The site on this archaeal DUF371 domain-containing protein poses a problem of mixed chemistry: nonpolar side chains from a helix and neighboring strands lie beside lysines, an arginine and an aspartate. A binder has to cover the former while accommodating the latter. All structures here are models, and every verdict on binding comes from a calculation on the interface, not from an experiment.

Target sequence: MAVDIVTARGHPNIKATHKSTLEITTEGHLTPKGDCIIAVNADKALADLHPALKEYIRRGYPLAIAIMVKDDPNSIDVFFAKGHRSLQLSDKKSIVVRKSNYINARTLAIKATKAAKDIDRELVEKMKDPSTVVKIIIASAPTRLETIQILFEHLQKQSL

The starting design is a 63-residue minibinder with two helices: MPDRITPETLEIILRSLQRNGPQPWGDDADPGAGRPMTPAERREFFAEVERLFRRALREQRRQ

Here is the predicted structure of the unmutated complex.
Amino acid sequence: MAVDIVTARGHPNIKATHKSTLEITTEGHLTPKGDCIIAVNADKALADLHPALKEYIRRGYPLAIAIMVKDDPNSIDVFFAKGHRSLQLSDKKSIVVRKSNYINARTLAIKATKAAKDIDRELVEKMKDPSTVVKIIIASAPTRLETIQILFEHLQKQSL
Amino acid sequence: MPDRITPETLEIILRSLQRNGPQPWGDDADPGAGRPMTPAERREFFAEVERLFRRALREQRRQ
């Protein structure tokens, strides 16, 4: 079972309106044109994710991804995606989740059940405040039920 | 300050997983298969997720 956690922050230009992608970036700069971005100033990019998590994703295993505002556990959104053997998981700036099957160096996962537009709007409004801290929990396991089990274990550790 | 996940939080998580699901989910046991769940398979999957939530909450309360 494999998991990693990314800590990131809000930004006033977050709109999260893109229909097919969702992005978390280590960069601090964001213009309104970056409509797939949900969080900035992340402490990890794709290259920095735990090696065991990358191995599971490259096996094509499902992922569960939770986006939770720190100290506000009821501001949470959770969705599924899947890995793929061709994922490089190598980008040094970004983590991108895609509803499509498109793969490049920035792609974490494909066939996602949510993109930026699908994230809870109350959560997105909180992400417009640069002082907001968000935790992104990324879990992968051979089955989706197991990914949910891992997610619960780590939500309790990030609690509150 | 709460120091653990509440039943309300688990209900929000369950609803979140269900809400954006016009796109069916693939077979849980076959990584990469990708084919859609039937409505019956979806119901059974979420019944199992709910049972898992309830067990985790009971274990948390015992600690």
């Amino acid at each position: 079972m494999a998991v990693d956690i990314v800590t990131a922050r809000g930004h006033p230009n977050i709109k999260a309106t893109h229909k097919s992608t969702l992005e978390i970036t280590t960069e601090g700069h964001l213009t309104p044109k970056g409509d797939c971005i949900i969080a900035v100033n992340a402490d990890k990019a794709l290259a920095d994710l735990h090696p065991a998590l990358k191995e599971y994703i490259r096996r094509g295993y499902p992922l569960a991804i939770a986006i939770m505002v720190k100290d506000d556990p009821n501001s949470i959104d959770v969705f599924f995606a899947k890995g793929h053997r061709s994922l490089q998981l190598s980008d040094k700036k970004s983590i991108v989740v895609r509803k499509s099957n498109y793969i490049n160096a920035r792609t974490l996962a494909i066939k996602a059940t949510k993109a930026a537009k699908d994230i809870d709007r109350e959560l997105v409004e909180k992400m417009k405040d640069p002082s907001t801290v968000v935790k992104i929990i990324i879990a992968s396991a051979p089955t989706r039920l197991e990914t949910i089990q891992i997610l619960f274990e780590h939500l309790q550790k990030q609690s509150l | 300050m709460p120091d653990r996940i509440t039943p309300e939080t688990l209900e929000i998580i369950l609803r979140s997983l269900q809400r954006n699901g016009p796109q069916p989910w693939g077979d849980d046991a076959d990584p990469g298969a990708g084919r859609p769940m039937t409505p019956a398979e979806r119901r059974e999957f979420f019944a199992e997720v709910e049972r898992l939530f309830r067990r985790a909450l009971r274990e948390q309360r015992r600690q």

Each step mutates the incumbent, the best design so far, and is compared with it. Residues cited with numbers up to 63 are the binder's; higher numbers are the target's.

Step 1 makes S16K and L17R in the first helix. Ser16 hydrogen-bonds to the target's Asp77, Lys114 and Val78 backbone, while Leu17 rests on Val78, Phe80 and Ile148. Computed binding goes down sharply, and the model finds no reliable placement. Long cationic side chains probably suit neither the serine's close polar contacts nor the leucine's oily surroundings, though their effects cannot be separated.

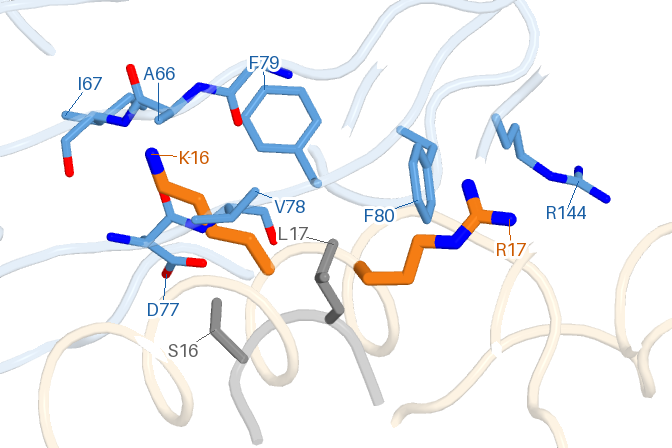
S16K and L17R near Asp77, Val78 and Phe80, with old side chains gray, new ones orange and target residues blue. Only one of the repeated predictions is pictured each time, with dashes for its possible hydrogen bonds; some don't hold up in repeat predictions, and the text doesn't count them.

Step 2 pairs T6H, at a loop residue that grazes Asn74, with E48L, at a second-helix residue lying against Leu145. The result is a steep drop in computed binding, with no dependable docking. Leucine would seem a natural partner for Leu145, so the contacts offer little explanation.

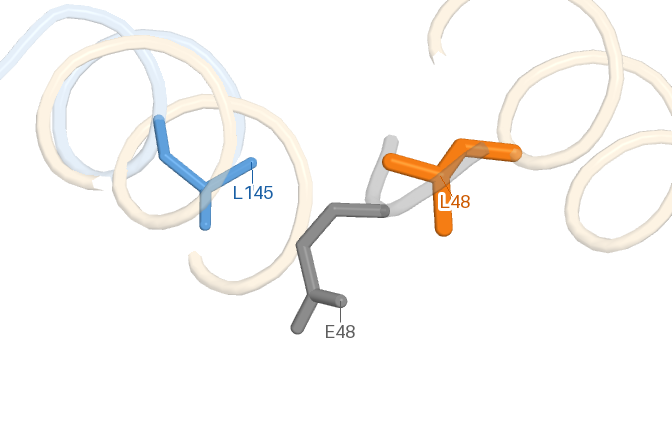
E48L beside the target's Leu145.

Step 3 combines I13N, L52E and F53V. All the original side chains touch Phe152; Ile13 also meets Ile76 and Val78, and Leu52 meets Leu145 and Gln149. Computed binding goes far down, leaving the arrangement uncertain. Adding polarity and removing bulk plausibly dismantles the hydrophobic cover over Phe152.

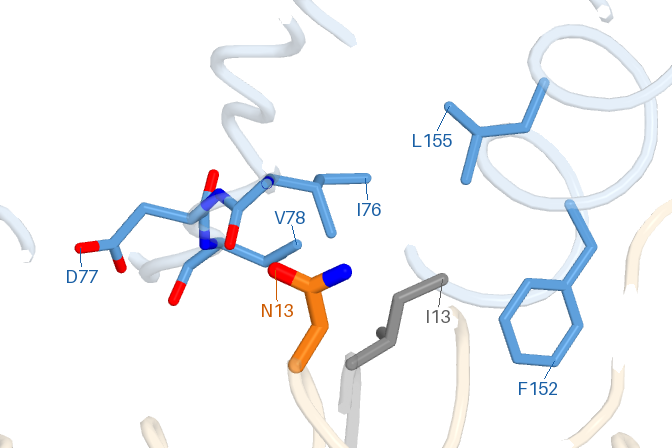
I13N with the target's Ile76, Val78 and Phe152.

Step 4 tests F53H alone, changing a second-helix ring that leans on Phe152. Again computed binding falls a long way, and no convincing complex forms. Histidine is aromatic but polar, which suggests that hydrophobicity matters more here than having a ring.

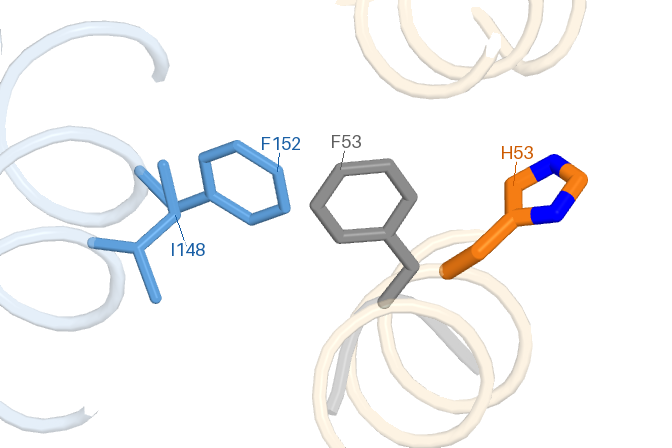
F53H beside the target's Ile148 and Phe152.

Step 5 introduces D3A, I5V and G26E, all in loops. Asp3 brushes Ser159, Ile5 contacts Leu155, and Gly26 has no consistent partner. Computed binding goes up, and this variant becomes the incumbent. Ala3 settles on Pro73 and Val5 reaches both Phe152 and Leu155, while Glu26 stays free. Elsewhere Phe53 gains Ile148, and Ala56 and Leu57 meet Phe152 as Leu52 leaves it. Closer nonpolar packing may be responsible, but no single mutation can be credited.

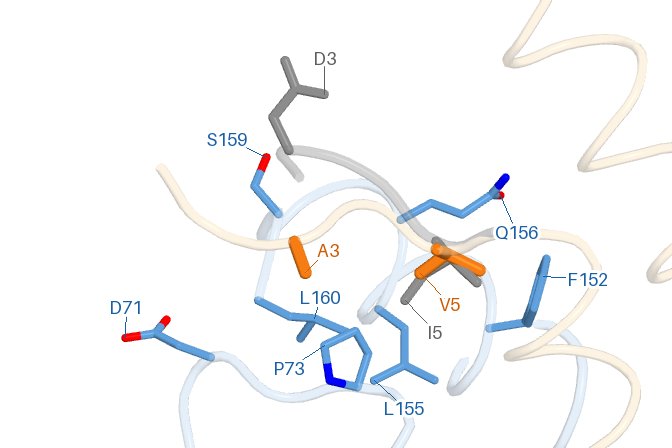
I5V and D3A near the target's Pro73, Phe152 and Leu155.

Step 6 applies T6D, D28T and L57I. The loop residues Thr6 and Asp28 skim Asn74 and Lys82, respectively, and Leu57 lies on Phe152. A large fall in computed binding follows, and the binder shifts. Asp6 and Ile57 hold no lasting contact, Thr28 only grazes Lys111, and Glu8 loses its hydrogen bond to Asn74. Leu10 picks up Phe152, apparently too little to compensate.

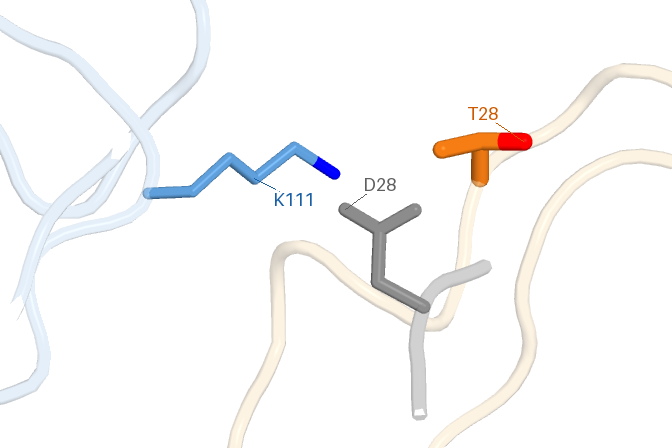
D28T near the target's Lys111.

Step 7 brings together I13L, L17D and L52A. Ile13 and Leu17 cover the nonpolar patch around Val78, and Leu52 now contacts Gln149. Computed binding goes down heavily, without a trustworthy pose. Burying aspartate beside Phe80 is a likely cost, echoing the charge placed there in step 1, although the other mutations may contribute.

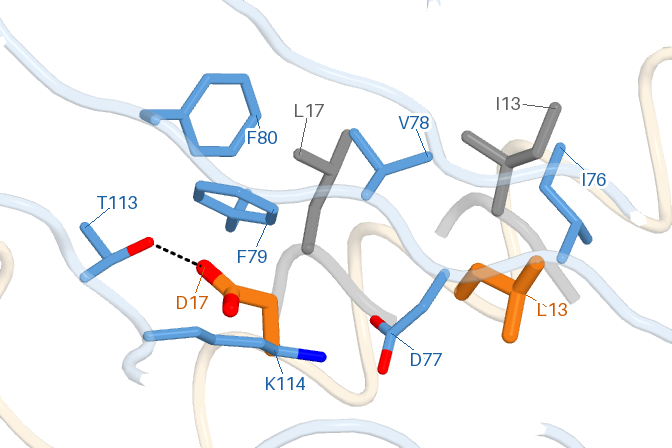
I13L and L17D with the target's Ile76, Val78 and Phe80.

Step 8 makes only F53L, where the phenylalanine sits against Ile148 and Phe152. This raises computed binding, and the leucine is carried forward. It keeps both partners, and Gln60 comes into contact with Gln156. Taken with the histidine result, this implies that the position needs a nonpolar side chain, and that leucine may fit more comfortably than a rigid ring.

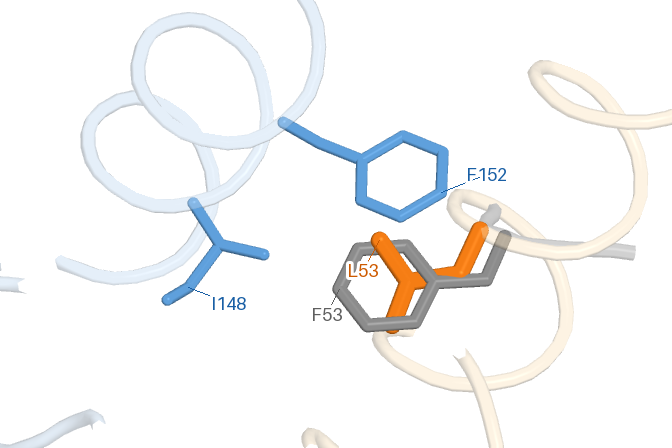
F53L beside the target's Ile148 and Phe152.

Step 9 comprises A3L, P22D and F45E. Ala3 touches Pro73 and bonds through its backbone to Ser159; Pro22, in the long loop, lightly meets Phe80, Thr113 and Arg144; and Phe45, in the second helix, lies against Phe80, Arg144 and Leu145. Computed binding plunges, and the binder has no settled position. Replacing the broad face of Phe45 with a charge is a plausible cause, but is not tested alone.

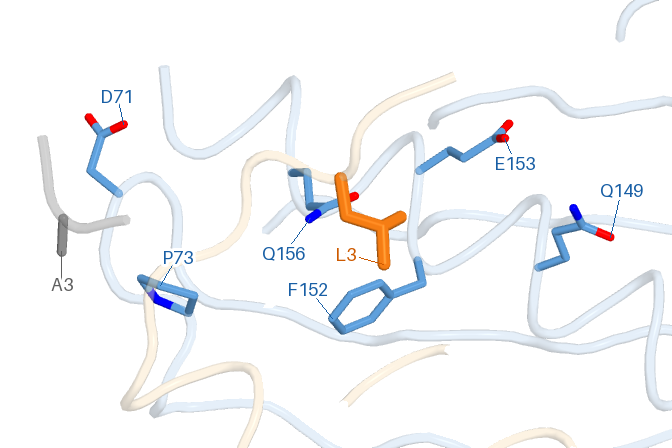
A3L near the target's Asp71 and Pro73.

Step 10 makes I12K and S16R in the first helix. Ile12 rests on Asn74, and Ser16 bonds to Asp77, Val78 and Lys114. Computed binding goes down. Lys12 hydrogen-bonds to the Asn74 backbone and Arg16 forms a salt bridge with Asp120, but the serine's side-chain bonds vanish, as does a backbone bond from Thr9 to Asn74. The new ion pair seems not to repay these losses.

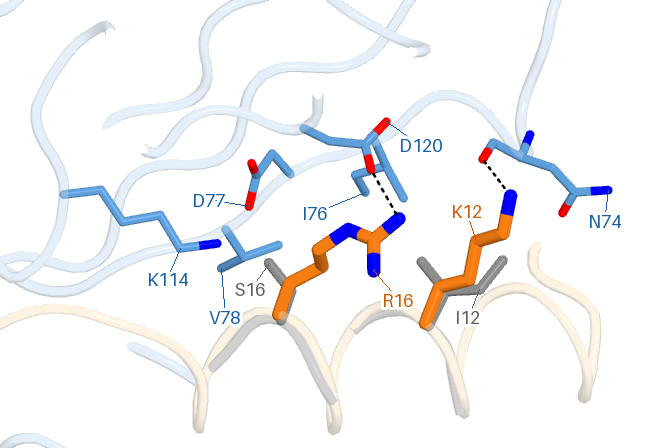
S16R and I12K with the target's Asn74, Asp77, Lys114 and Asp120.

Step 11 joins I12L, I13S and D28V. Ile12 touches Asn74, Ile13 spans Ile76, Val78 and Phe152, and Asp28 now has no regular partner. Computed binding ends up much lower, with the docking unresolved. Serine probably leaves the space between the target's strand and helix unfilled, though position 13 never changes by itself.

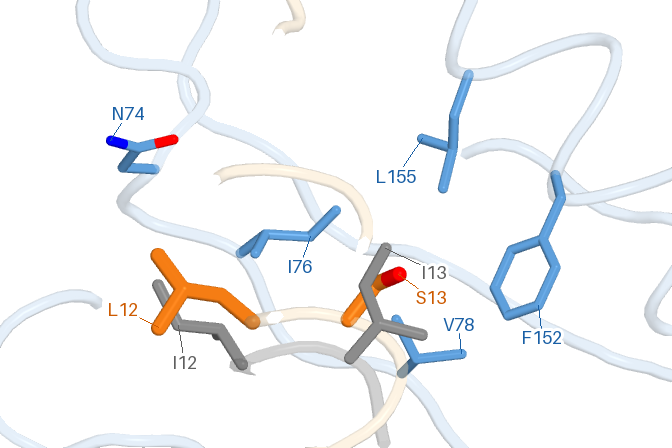
I13S and I12L near the target's Asn74, Ile76, Val78 and Phe152.

Step 12 isolates S16Y, at the serine that bonds to Asp77, Lys114 and the Val78 backbone. Down goes computed binding, by a wide margin, and no credible pose emerges. Tyrosine retains a hydroxyl but holds it much farther out. Together with the lysine and arginine variants, this points to a need for a small polar residue.

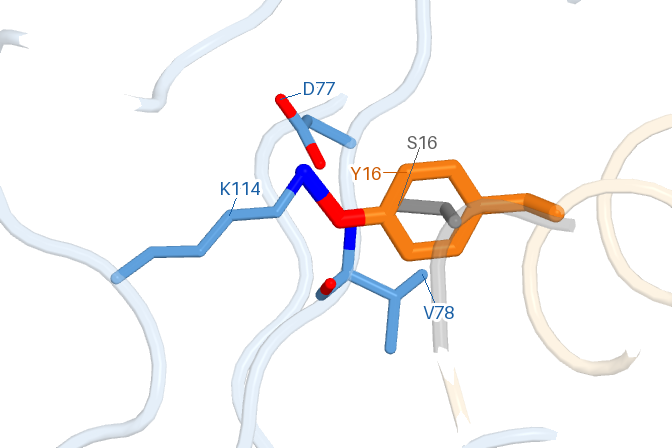
S16Y with the target's Asp77, Val78 and Lys114.

Step 13 couples L10V, at a first-helix residue without a stable target contact, with N20G, at a loop residue resting on Lys114. Computed binding rises, and both mutations are kept. Val10 now meets Phe152. Gly20 only brushes Thr113 and Lys114, but Gly21 forms a backbone-to-backbone hydrogen bond with Thr113, which Pro24 also contacts. Glycine may let the loop approach more closely, although the valine could matter as much.

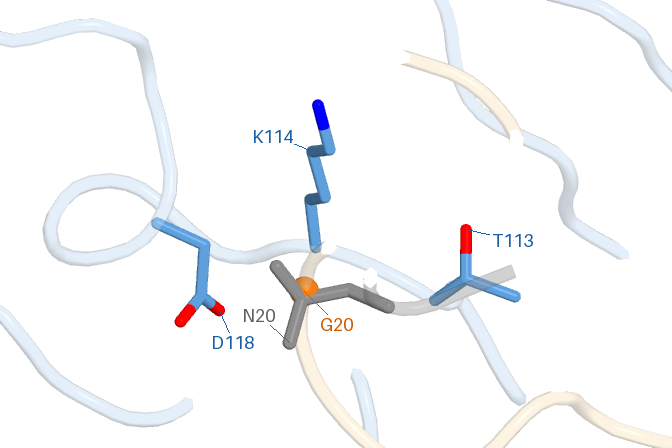
N20G near the target's Thr113 and Lys114.

Step 14 makes I12N, Q18E and Q23L. Ile12 lies on Asn74, Gln18 in the same helix has no steady partner, and the loop's Gln23 skims Phe80 and Thr113. Computed binding is essentially unchanged, so the incumbent stays. Leu23 nestles against Phe80, Thr113 and Arg144, but Asn12 makes only glancing contact and Glu18 remains free. Pro24 also leaves Thr113, and Phe46 leaves Phe80, so gains and losses may cancel.

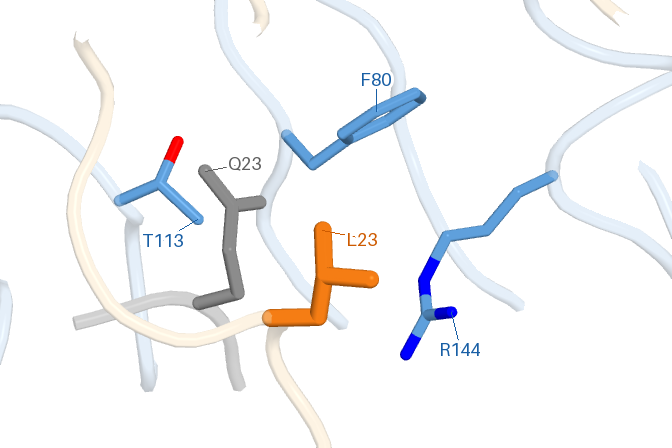
Q23L with the target's Phe80, Thr113 and Arg144.

Step 15 tests L14V, at a first-helix position with no persistent target contact. Computed binding holds about level, and the mutation is not retained. Val14 likewise stays off the target, which probably explains the tolerance, even though Glu8 loses packing with Asn74 and Phe46 with Phe80.

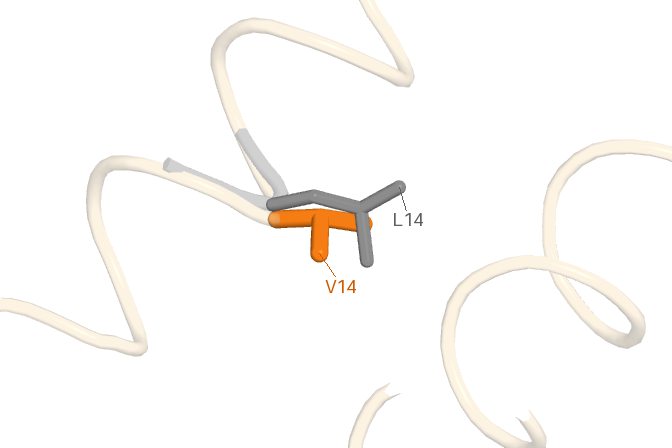
L14V, with no target residue close enough to be drawn.

Step 16 combines Q23L, P24D and R61E. In the loop, Gln23 grazes Phe80 and Thr113 while Pro24 rests on Thr113; Arg61, in the second helix, has no regular partner. Computed binding goes up, giving a new incumbent. Leu23 again lies against Phe80, Thr113 and Arg144, and Asp24 forms a salt bridge with Lys111 and a backbone hydrogen bond to Arg144. Glu26 now bonds to the Arg144 backbone, while Glu61 stays unengaged and Phe46 leaves Phe80. An acidic loop plausibly complements this basic rim, but the mutations share the credit.

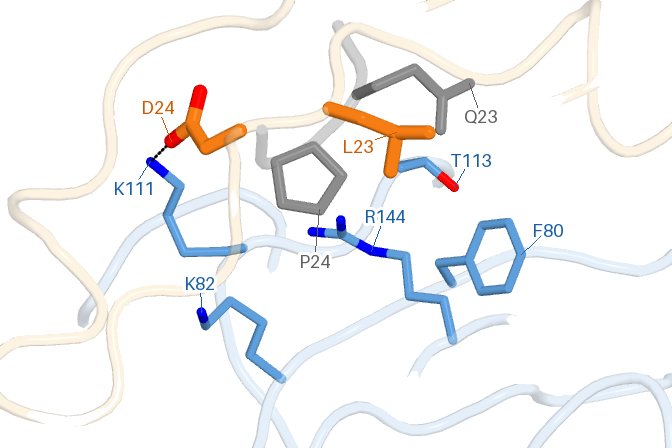
P24D and Q23L with the target's Phe80, Lys111, Thr113 and Arg144.

This variant is the best overall, with a confidently modelled interface and computed binding far above that of the start. It carries D3A, I5V, L10V, N20G, Q23L, P24D, G26E, F53L and R61E.

Final sequence: MPARVTPETVEIILRSLQRGGPLDWEDDADPGAGRPMTPAERREFFAEVERLLRRALREQERQ

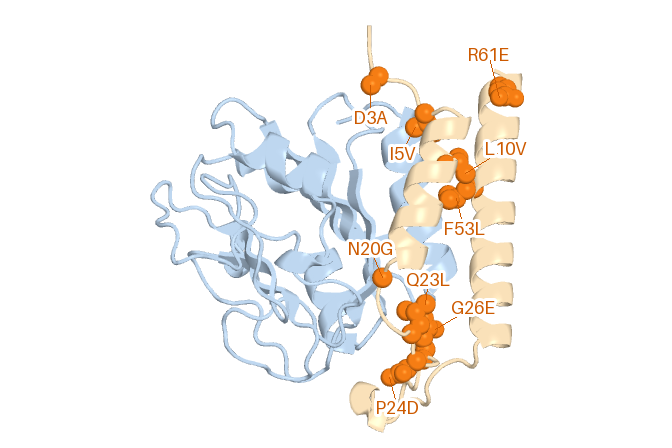
The final complex, with the target pale blue, the binder pale orange and side chains that differ from the start as orange spheres.

For this target, the predictions favor continuous hydrophobic cover over Val78, Phe80, Leu145, Ile148 and Phe152, supplied by the binder's Ile13, Leu17, Phe45 and Leu53 and extended by Val5, Val10 and Leu23. They favor a small hydrogen-bonding residue at position 16, facing Asp77 and Lys114, with Glu8 and Thr9 holding Asn74. In the long loop, the preferred design has glycine at 20, a backbone bond to Thr113 and an acid at 24 toward Lys111. The models argue against bulk at 16 and polar or charged side chains at 13, 17, 45 and 53. The evidence is firmest at 16 and 53, where mutations are tested singly; the other preferences are inferred from combined changes and modelled contacts.